Student: A phenylalanine on one of the target's helices has several binder side chains gathered around it. The target is a bacterial polymerase nucleotidyl transferase domain-containing protein, and the binder is a nanobody.

Target sequence: MNKFVDYEQAIAGVCREVGVVRLDLFGSITKSGFGPESDVDVLARFDRRPGRMFGRYFELKERLEEIFGRPVDVVIEDAVHNPYFREALQRTRVRVYEA

Starting nanobody: QVQLVESGGGLVQAGGSLRLSCVVSGSVLDYVGTGWYRQAPGKQRELVAAIMFDDSPEYVDSVKGRFTISKDNAKKTVYLQMNSLKPEDTADYFCNLVLQFSRPPQVWGQGTQVTVSS

Backbone model:
Amino acid sequence: MNKFVDYEQAIAGVCREVGVVRLDLFGSITKSGFGPESDVDVLARFDRRPGRMFGRYFELKERLEEIFGRPVDVVIEDAVHNPYFREALQRTRVRVYEA
Amino acid sequence: QVQLVESGGGLVQAGGSLRLSCVVSGSVLDYVGTGWYRQAPGKQRELVAAIMFDDSPEYVDSVKGRFTISKDNAKKTVYLQMNSLKPEDTADYFCNLVLQFSRPPQVWGQGTQVTVSS
């Protein structure tokens, strides 16, 4: 069974509450080597609601860490300016939530 | 390597004002925001204010209406304007970046001391 399916409903709930319109996993979690000790990297696009970005960012991070039971790095898609990093994201990203 | 230099602290009477500065230098590839934090003796470091890439500011309730966070991207500087200071604002003040990836451990500057006398 795909590990991501086990978390799908919980992730969707958090995204709706925080105002995330798109969430992807990327990096090691999208590769065959992902295991119970692997870190989780997510790429998030927040809705255009003004304000509270700091609080929403850390609320998302903390809620996802509770779901996955491990550290989660949250990358804000709209804040990625490095073109090499942007290209690398495209190679491994896997959509897990879209509003 | 990133370096964070806080300045602008000092001794001020209650009701007074101070403006803190945070200069960010060194190699910083990507970050999504900057926060001001404070640590009173015997307490944990706590968020005071933050400003994110969308220029949205946030404040803890105890400083709303008194403190204003702002930034000057050209100078790589983030400011904290502190008005109507109270003795409970006495603390060491620190700035730090909100990075895209966790960096273990987080790097802190030396901070700047704010003392508010009654």

How do they meet?

Tutor: That residue is target F54, touched by binder L47, A50, M52, E58 and V98. The binder's CDR2 loop also covers target M53 and I76, while CDR3 reaches the strand carrying target D73 and V75. Numbering is sequential along each chain, not an antibody scheme. All structures and binding effects here are computed, not measured.

Student: Each step modifies the best design so far, the incumbent. How does S102D, in CDR3, affect binding?

Tutor: It erodes predicted binding. Binder S102 hydrogen-bonds to target D73 through both side chain and backbone. The variant has no reliable pose, but aspartate plausibly suffers from facing another negative charge.

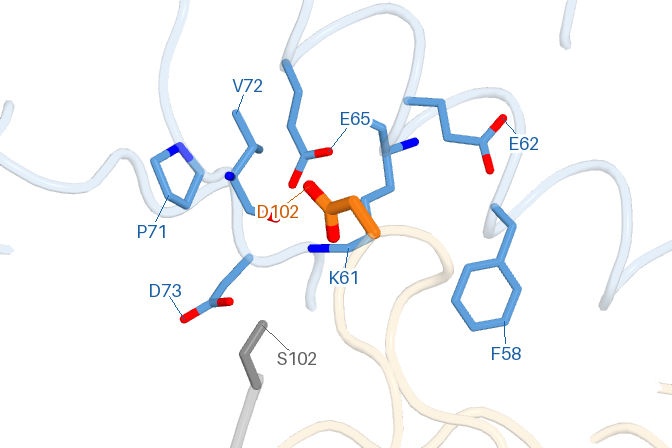
S102D beside target D73, with the old side chain gray, the new one orange and target residues blue. These views use one predicted model apiece and draw its polar contacts as dashes; the text counts only contacts that most of the models share.

Student: Would E58I, in CDR2, be preferred over the incumbent?

Tutor: No, the incumbent is predicted to bind far better. Binder E58 lies against target R52 and F54 and hydrogen-bonds to the backbone of F54 and G55. Isoleucine's side chain cannot make those bonds, a likely cost, though its placement is uncertain.

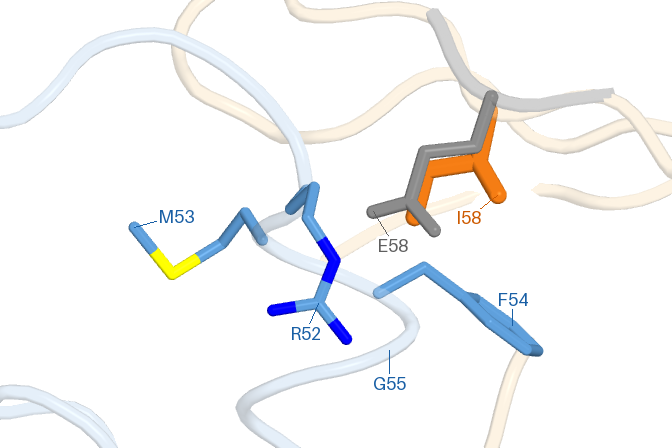
E58I near target R52, M53, F54 and G55.

Student: Would you expect A50S with D54W, both in CDR2, to help?

Tutor: No, they should hinder engagement greatly. Binder A50 touches target F54, and binder D54 touches target M53. One change adds polarity beside an aromatic ring and the other adds bulk. No dependable pose emerges, and neither can be blamed alone.

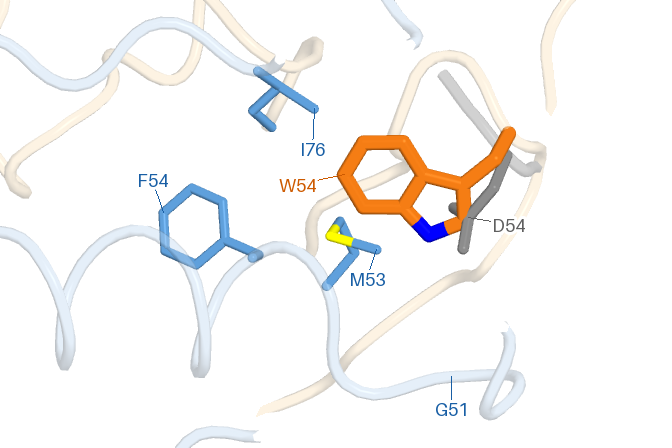
D54W near target G51, M53 and F54.

Student: Is A50Y a gain-of-affinity change?

Tutor: No, predicted affinity falls sharply. Alanine fits just a methyl group against target F54. Tyrosine may be too large for that space, although the variant cannot be placed with confidence.

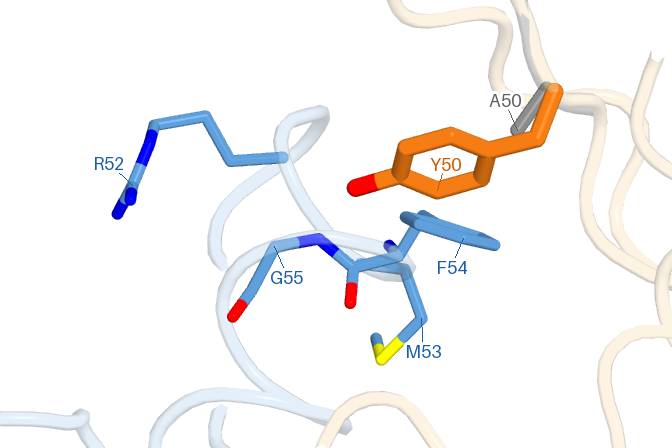
A50Y beside target M53 and F54.

Student: Does E58R with F101A bind more tightly?

Tutor: No, modelled binding is weaker, and the pose is unresolved. Arginine reverses the charge of a binder side chain that accepts backbone hydrogen bonds. Alanine removes the CDR3 ring that meets target F26, D73, V75 and F85. Either could hurt.

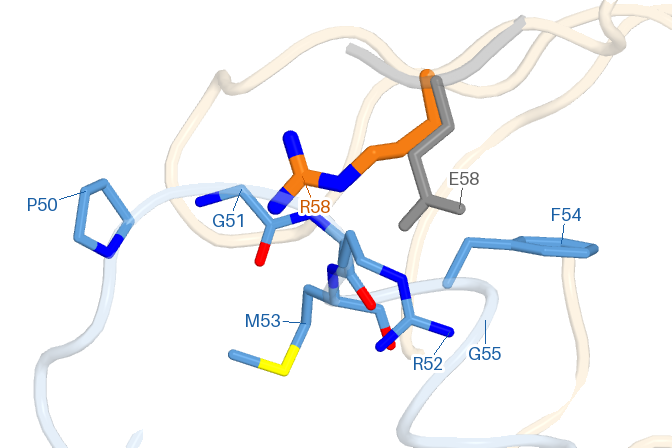
E58R near target R52, F54 and G55.

Student: What does F53I, in CDR2, do to binding?

Tutor: It severely erodes predicted binding. Binder F53 nestles among target M53, I76, D78 and A79. The new contacts are uncertain, but isoleucine is also hydrophobic, so the ring's size or flatness probably matters.

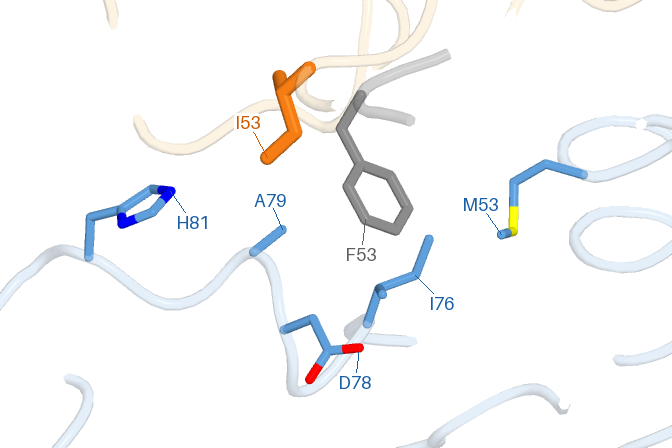
F53I among target M53, I76, D78 and A79.

Student: Would A50L be preferred over the incumbent?

Tutor: No, the incumbent is expected to bind better. Leucine yields no trustworthy pose. It costs less than tyrosine, yet both results suggest little spare room beside target F54.

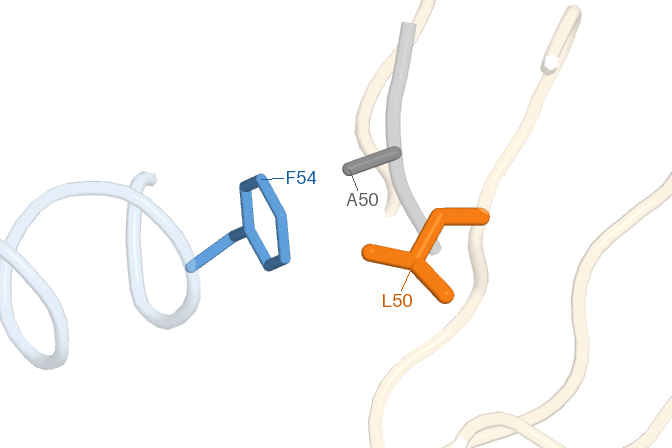
A50L beside target F54.

Student: Should E58I together with V98E help?

Tutor: No, the pair should hinder engagement. Besides giving up binder E58's hydrogen bonds, it puts a charge where V98, in CDR3, meets target F54, Y57 and F58. With the pose unsettled, contacts cannot explain why this is milder than E58I alone.

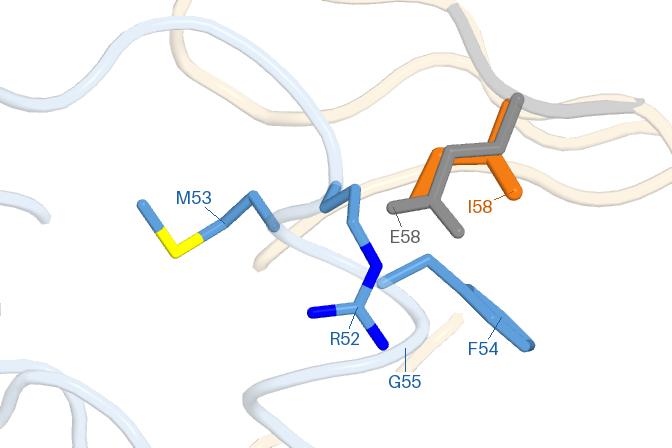
The E58I half of the pair, near target R52, F54 and G55.

Student: Does F53D with S56G gain affinity?

Tutor: No, computed affinity drops. Aspartate replaces a ring in mostly hydrophobic surroundings, near acidic target D78, and glycine removes the CDR2 serine side chain beside target G51. There is no firm pose, and the two effects cannot be separated.

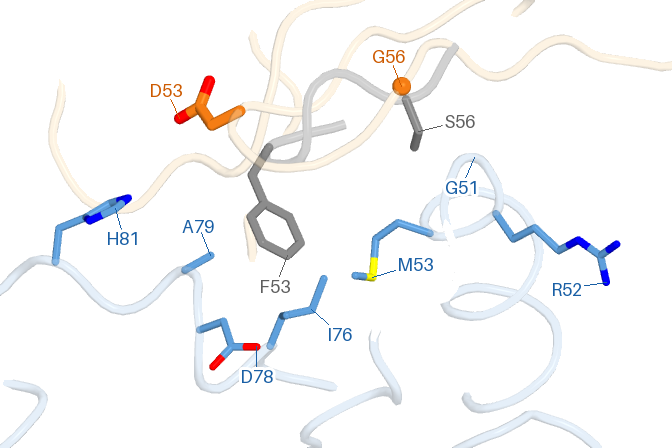
F53D and S56G near target G51, M53, I76 and D78.

Student: Does F53W bind more tightly than the incumbent?

Tutor: Yes, it is predicted to, and it replaces the starting design as incumbent. Tryptophan keeps target M53, I76 and A79, gives up D78, and reaches F46 and Y57. Binder V32 also meets target Y57, while binder L99 loses its backbone hydrogen bond to that tyrosine. The broader ring seems to fill this hydrophobic patch more fully.

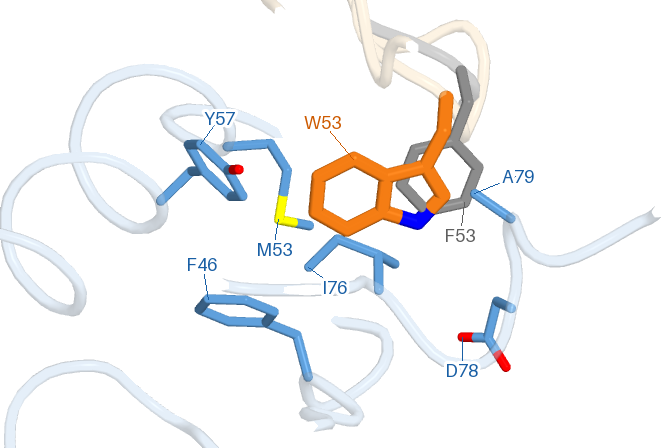
F53W among target F46, M53, Y57, I76 and A79.

Student: How does T34Y, in CDR1, alter binding?

Tutor: It boosts predicted binding and is carried forward. Neither residue steadily touches the target. Elsewhere, binder M52 gains contact with target Y57 as binder V98 loses it. The effect may be indirect; the contacts don't explain it.

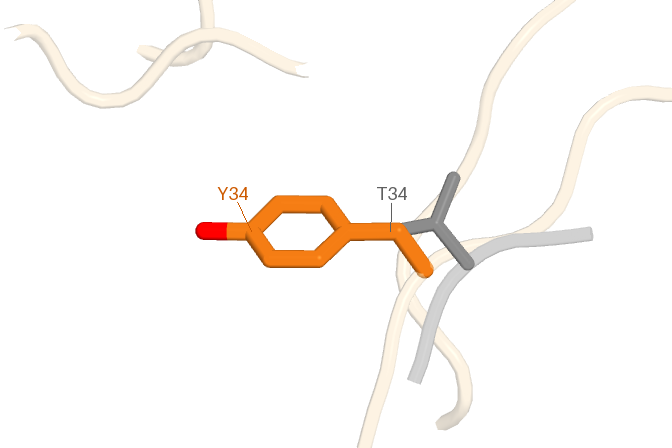
T34Y, with no target residue close enough to draw.

Student: Would D30N with Q100S be preferred?

Tutor: Yes, the pair is predicted to bind far better, and both join the incumbent. In CDR1, D30 only grazes target F85, whereas N30 rests against it. In CDR3, the shorter S100 stays on target V75 and hydrogen-bonds to the backbone of V74, where glutamine bonds to that of I76. Binder L29 also gains target F85, although binder E58 and V98 lose some contacts around target R52 and F54. A closer fit along the strand and F85 may outweigh that, but this step isolates neither change.

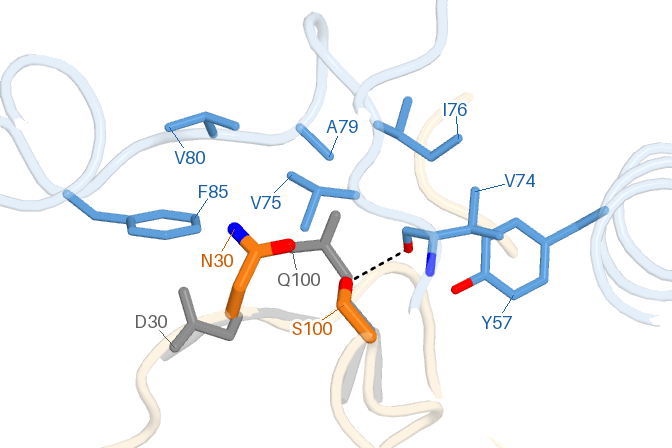
Q100S and D30N near target V74, V75, I76 and F85.

Student: Would you expect M52L, in CDR2, to help?

Tutor: No, it should hinder engagement badly. Binder M52 spans target M53, F54 and Y57. Branched leucine may be unable to thread between them as flexible methionine does, though no reliable pose confirms this.

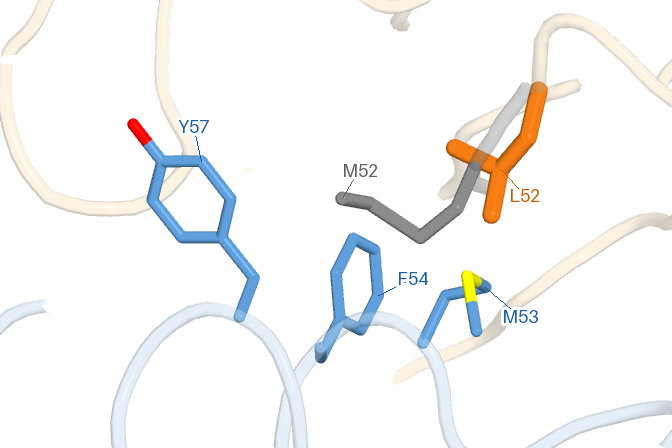
M52L among target M53, F54 and Y57.

Student: Do S56Q and S100R together raise affinity?

Tutor: No, predicted affinity is much lower. Binder Q56 loses serine's contact with target G51. R100 lies along target D73, V74 and V75 and forms a salt bridge with D73, but lacks the backbone bond to V74. Binder E58 gains backbone bonds, yet CDR1 loses contacts with target F85 and I76. The longer side chains may shift the binder at a cost the salt bridge cannot repay.

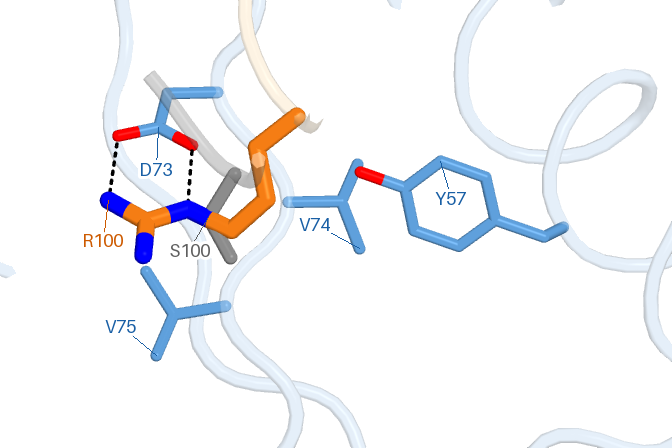
S100R beside target D73, V74 and V75.

Student: Does P105N, in CDR3, bind more tightly?

Tutor: No, modelled binding is far weaker. Proline has no lasting target contact, and asparagine adds a hydrogen bond to target Y57. Other contacts appear too, but binder L29, M52 and W53 lose target F85, Y57 and F46, respectively. Proline's rigidity may hold the loop in a useful shape.

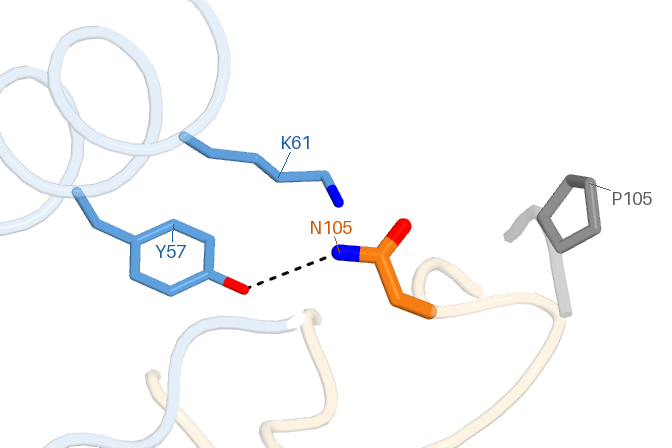
P105N near target Y57 and K61.

Student: What do N30D and S56M do together?

Tutor: They boost predicted binding, giving a new incumbent. The restored binder D30 stays against target F85, while M56 only brushes target P50 and G51. Binder D54 and E58 gain hydrogen bonds to the backbone of target G51 and R52, respectively, and binder S100 loses its bond to target V74. CDR2 may sit better on that target loop, though neither change earns sole credit. Asparagine is evidently unnecessary for the F85 contact.

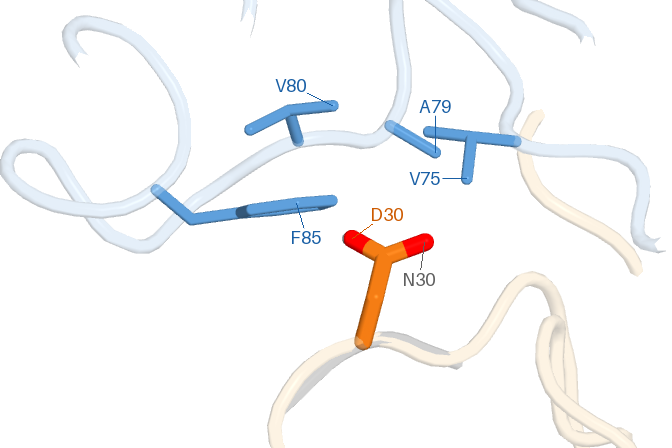
N30D near target V80 and F85.

Student: Would L29D with Y31F, both in CDR1, be preferred?

Tutor: No, the incumbent is predicted to bind better. Binder D29 loses leucine's contact with target F85, while F31, like tyrosine, merely skims target A79. Binder W53 also loses target A79. Removing hydrophobic cover from F85 is a plausible cause, but it is not isolated.

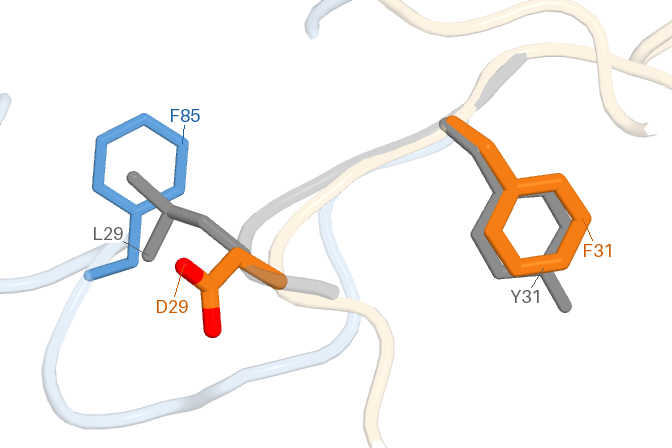
L29D and Y31F with target F85.

Student: Would you expect F101M to help?

Tutor: No, predicted engagement seems unaffected, so the incumbent stays. Binder F101 touches target F26, D73, V75 and F85, while methionine retains only D73. The contacts don't explain why that loss is tolerated.

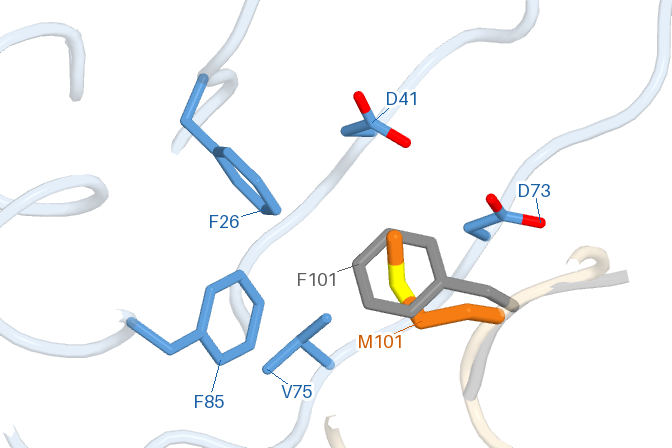
F101M among target F26, D73, V75 and F85.

Student: Which design comes out best overall?

Tutor: The incumbent carrying T34Y, F53W, S56M and Q100S, with position 30 back at aspartate. It is predicted to bind far better than the start, with a confidently modelled interface.

Final sequence: QVQLVESGGGLVQAGGSLRLSCVVSGSVLDYVGYGWYRQAPGKQRELVAAIMWDDMPEYVDSVKGRFTISKDNAKKTVYLQMNSLKPEDTADYFCNLVLSFSRPPQVWGQGTQVTVSS

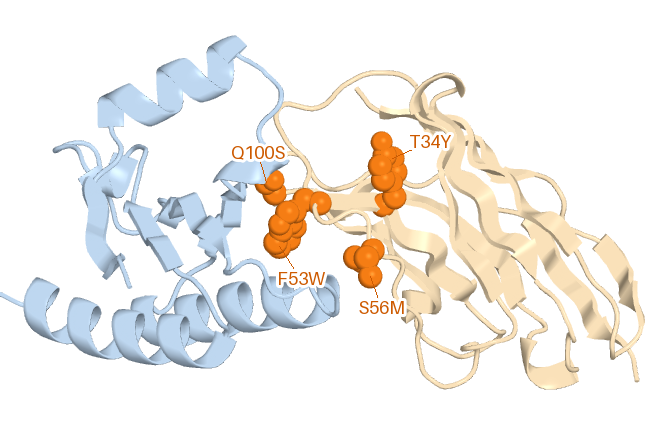
The final complex, with the target pale blue, the binder pale orange and side chains that differ from the start as orange spheres.

Student: So what does this target want from a binder?

Tutor: The predictions favor closely fitted hydrophobic cover over target M53, F54, Y57 and I76. On the binder, that means a small alanine at 50, flexible methionine at 52 and broad tryptophan at 53, with L47 and V98 also against target F54. Beside them, binder D54 and E58 supply carboxylates that bond to the target's backbone.

Along the target strand from D73 to V75, the favored design has small serines at binder 100 and 102 and a hydrophobic residue at 101, where methionine does about as well as phenylalanine. Binder L29 and D30 cover target F85. Tyrosine at binder 34 and proline at 105 are favored without steady contact, while the support for S100 and M56 comes only from paired changes.

The predictions argue against bulk at binder 50, branched aliphatic replacements at 52, 53 or 58, and an acid at 102 facing target D73. They also disfavor adding a salt bridge or hydrogen bond when established hydrophobic contacts are lost in exchange.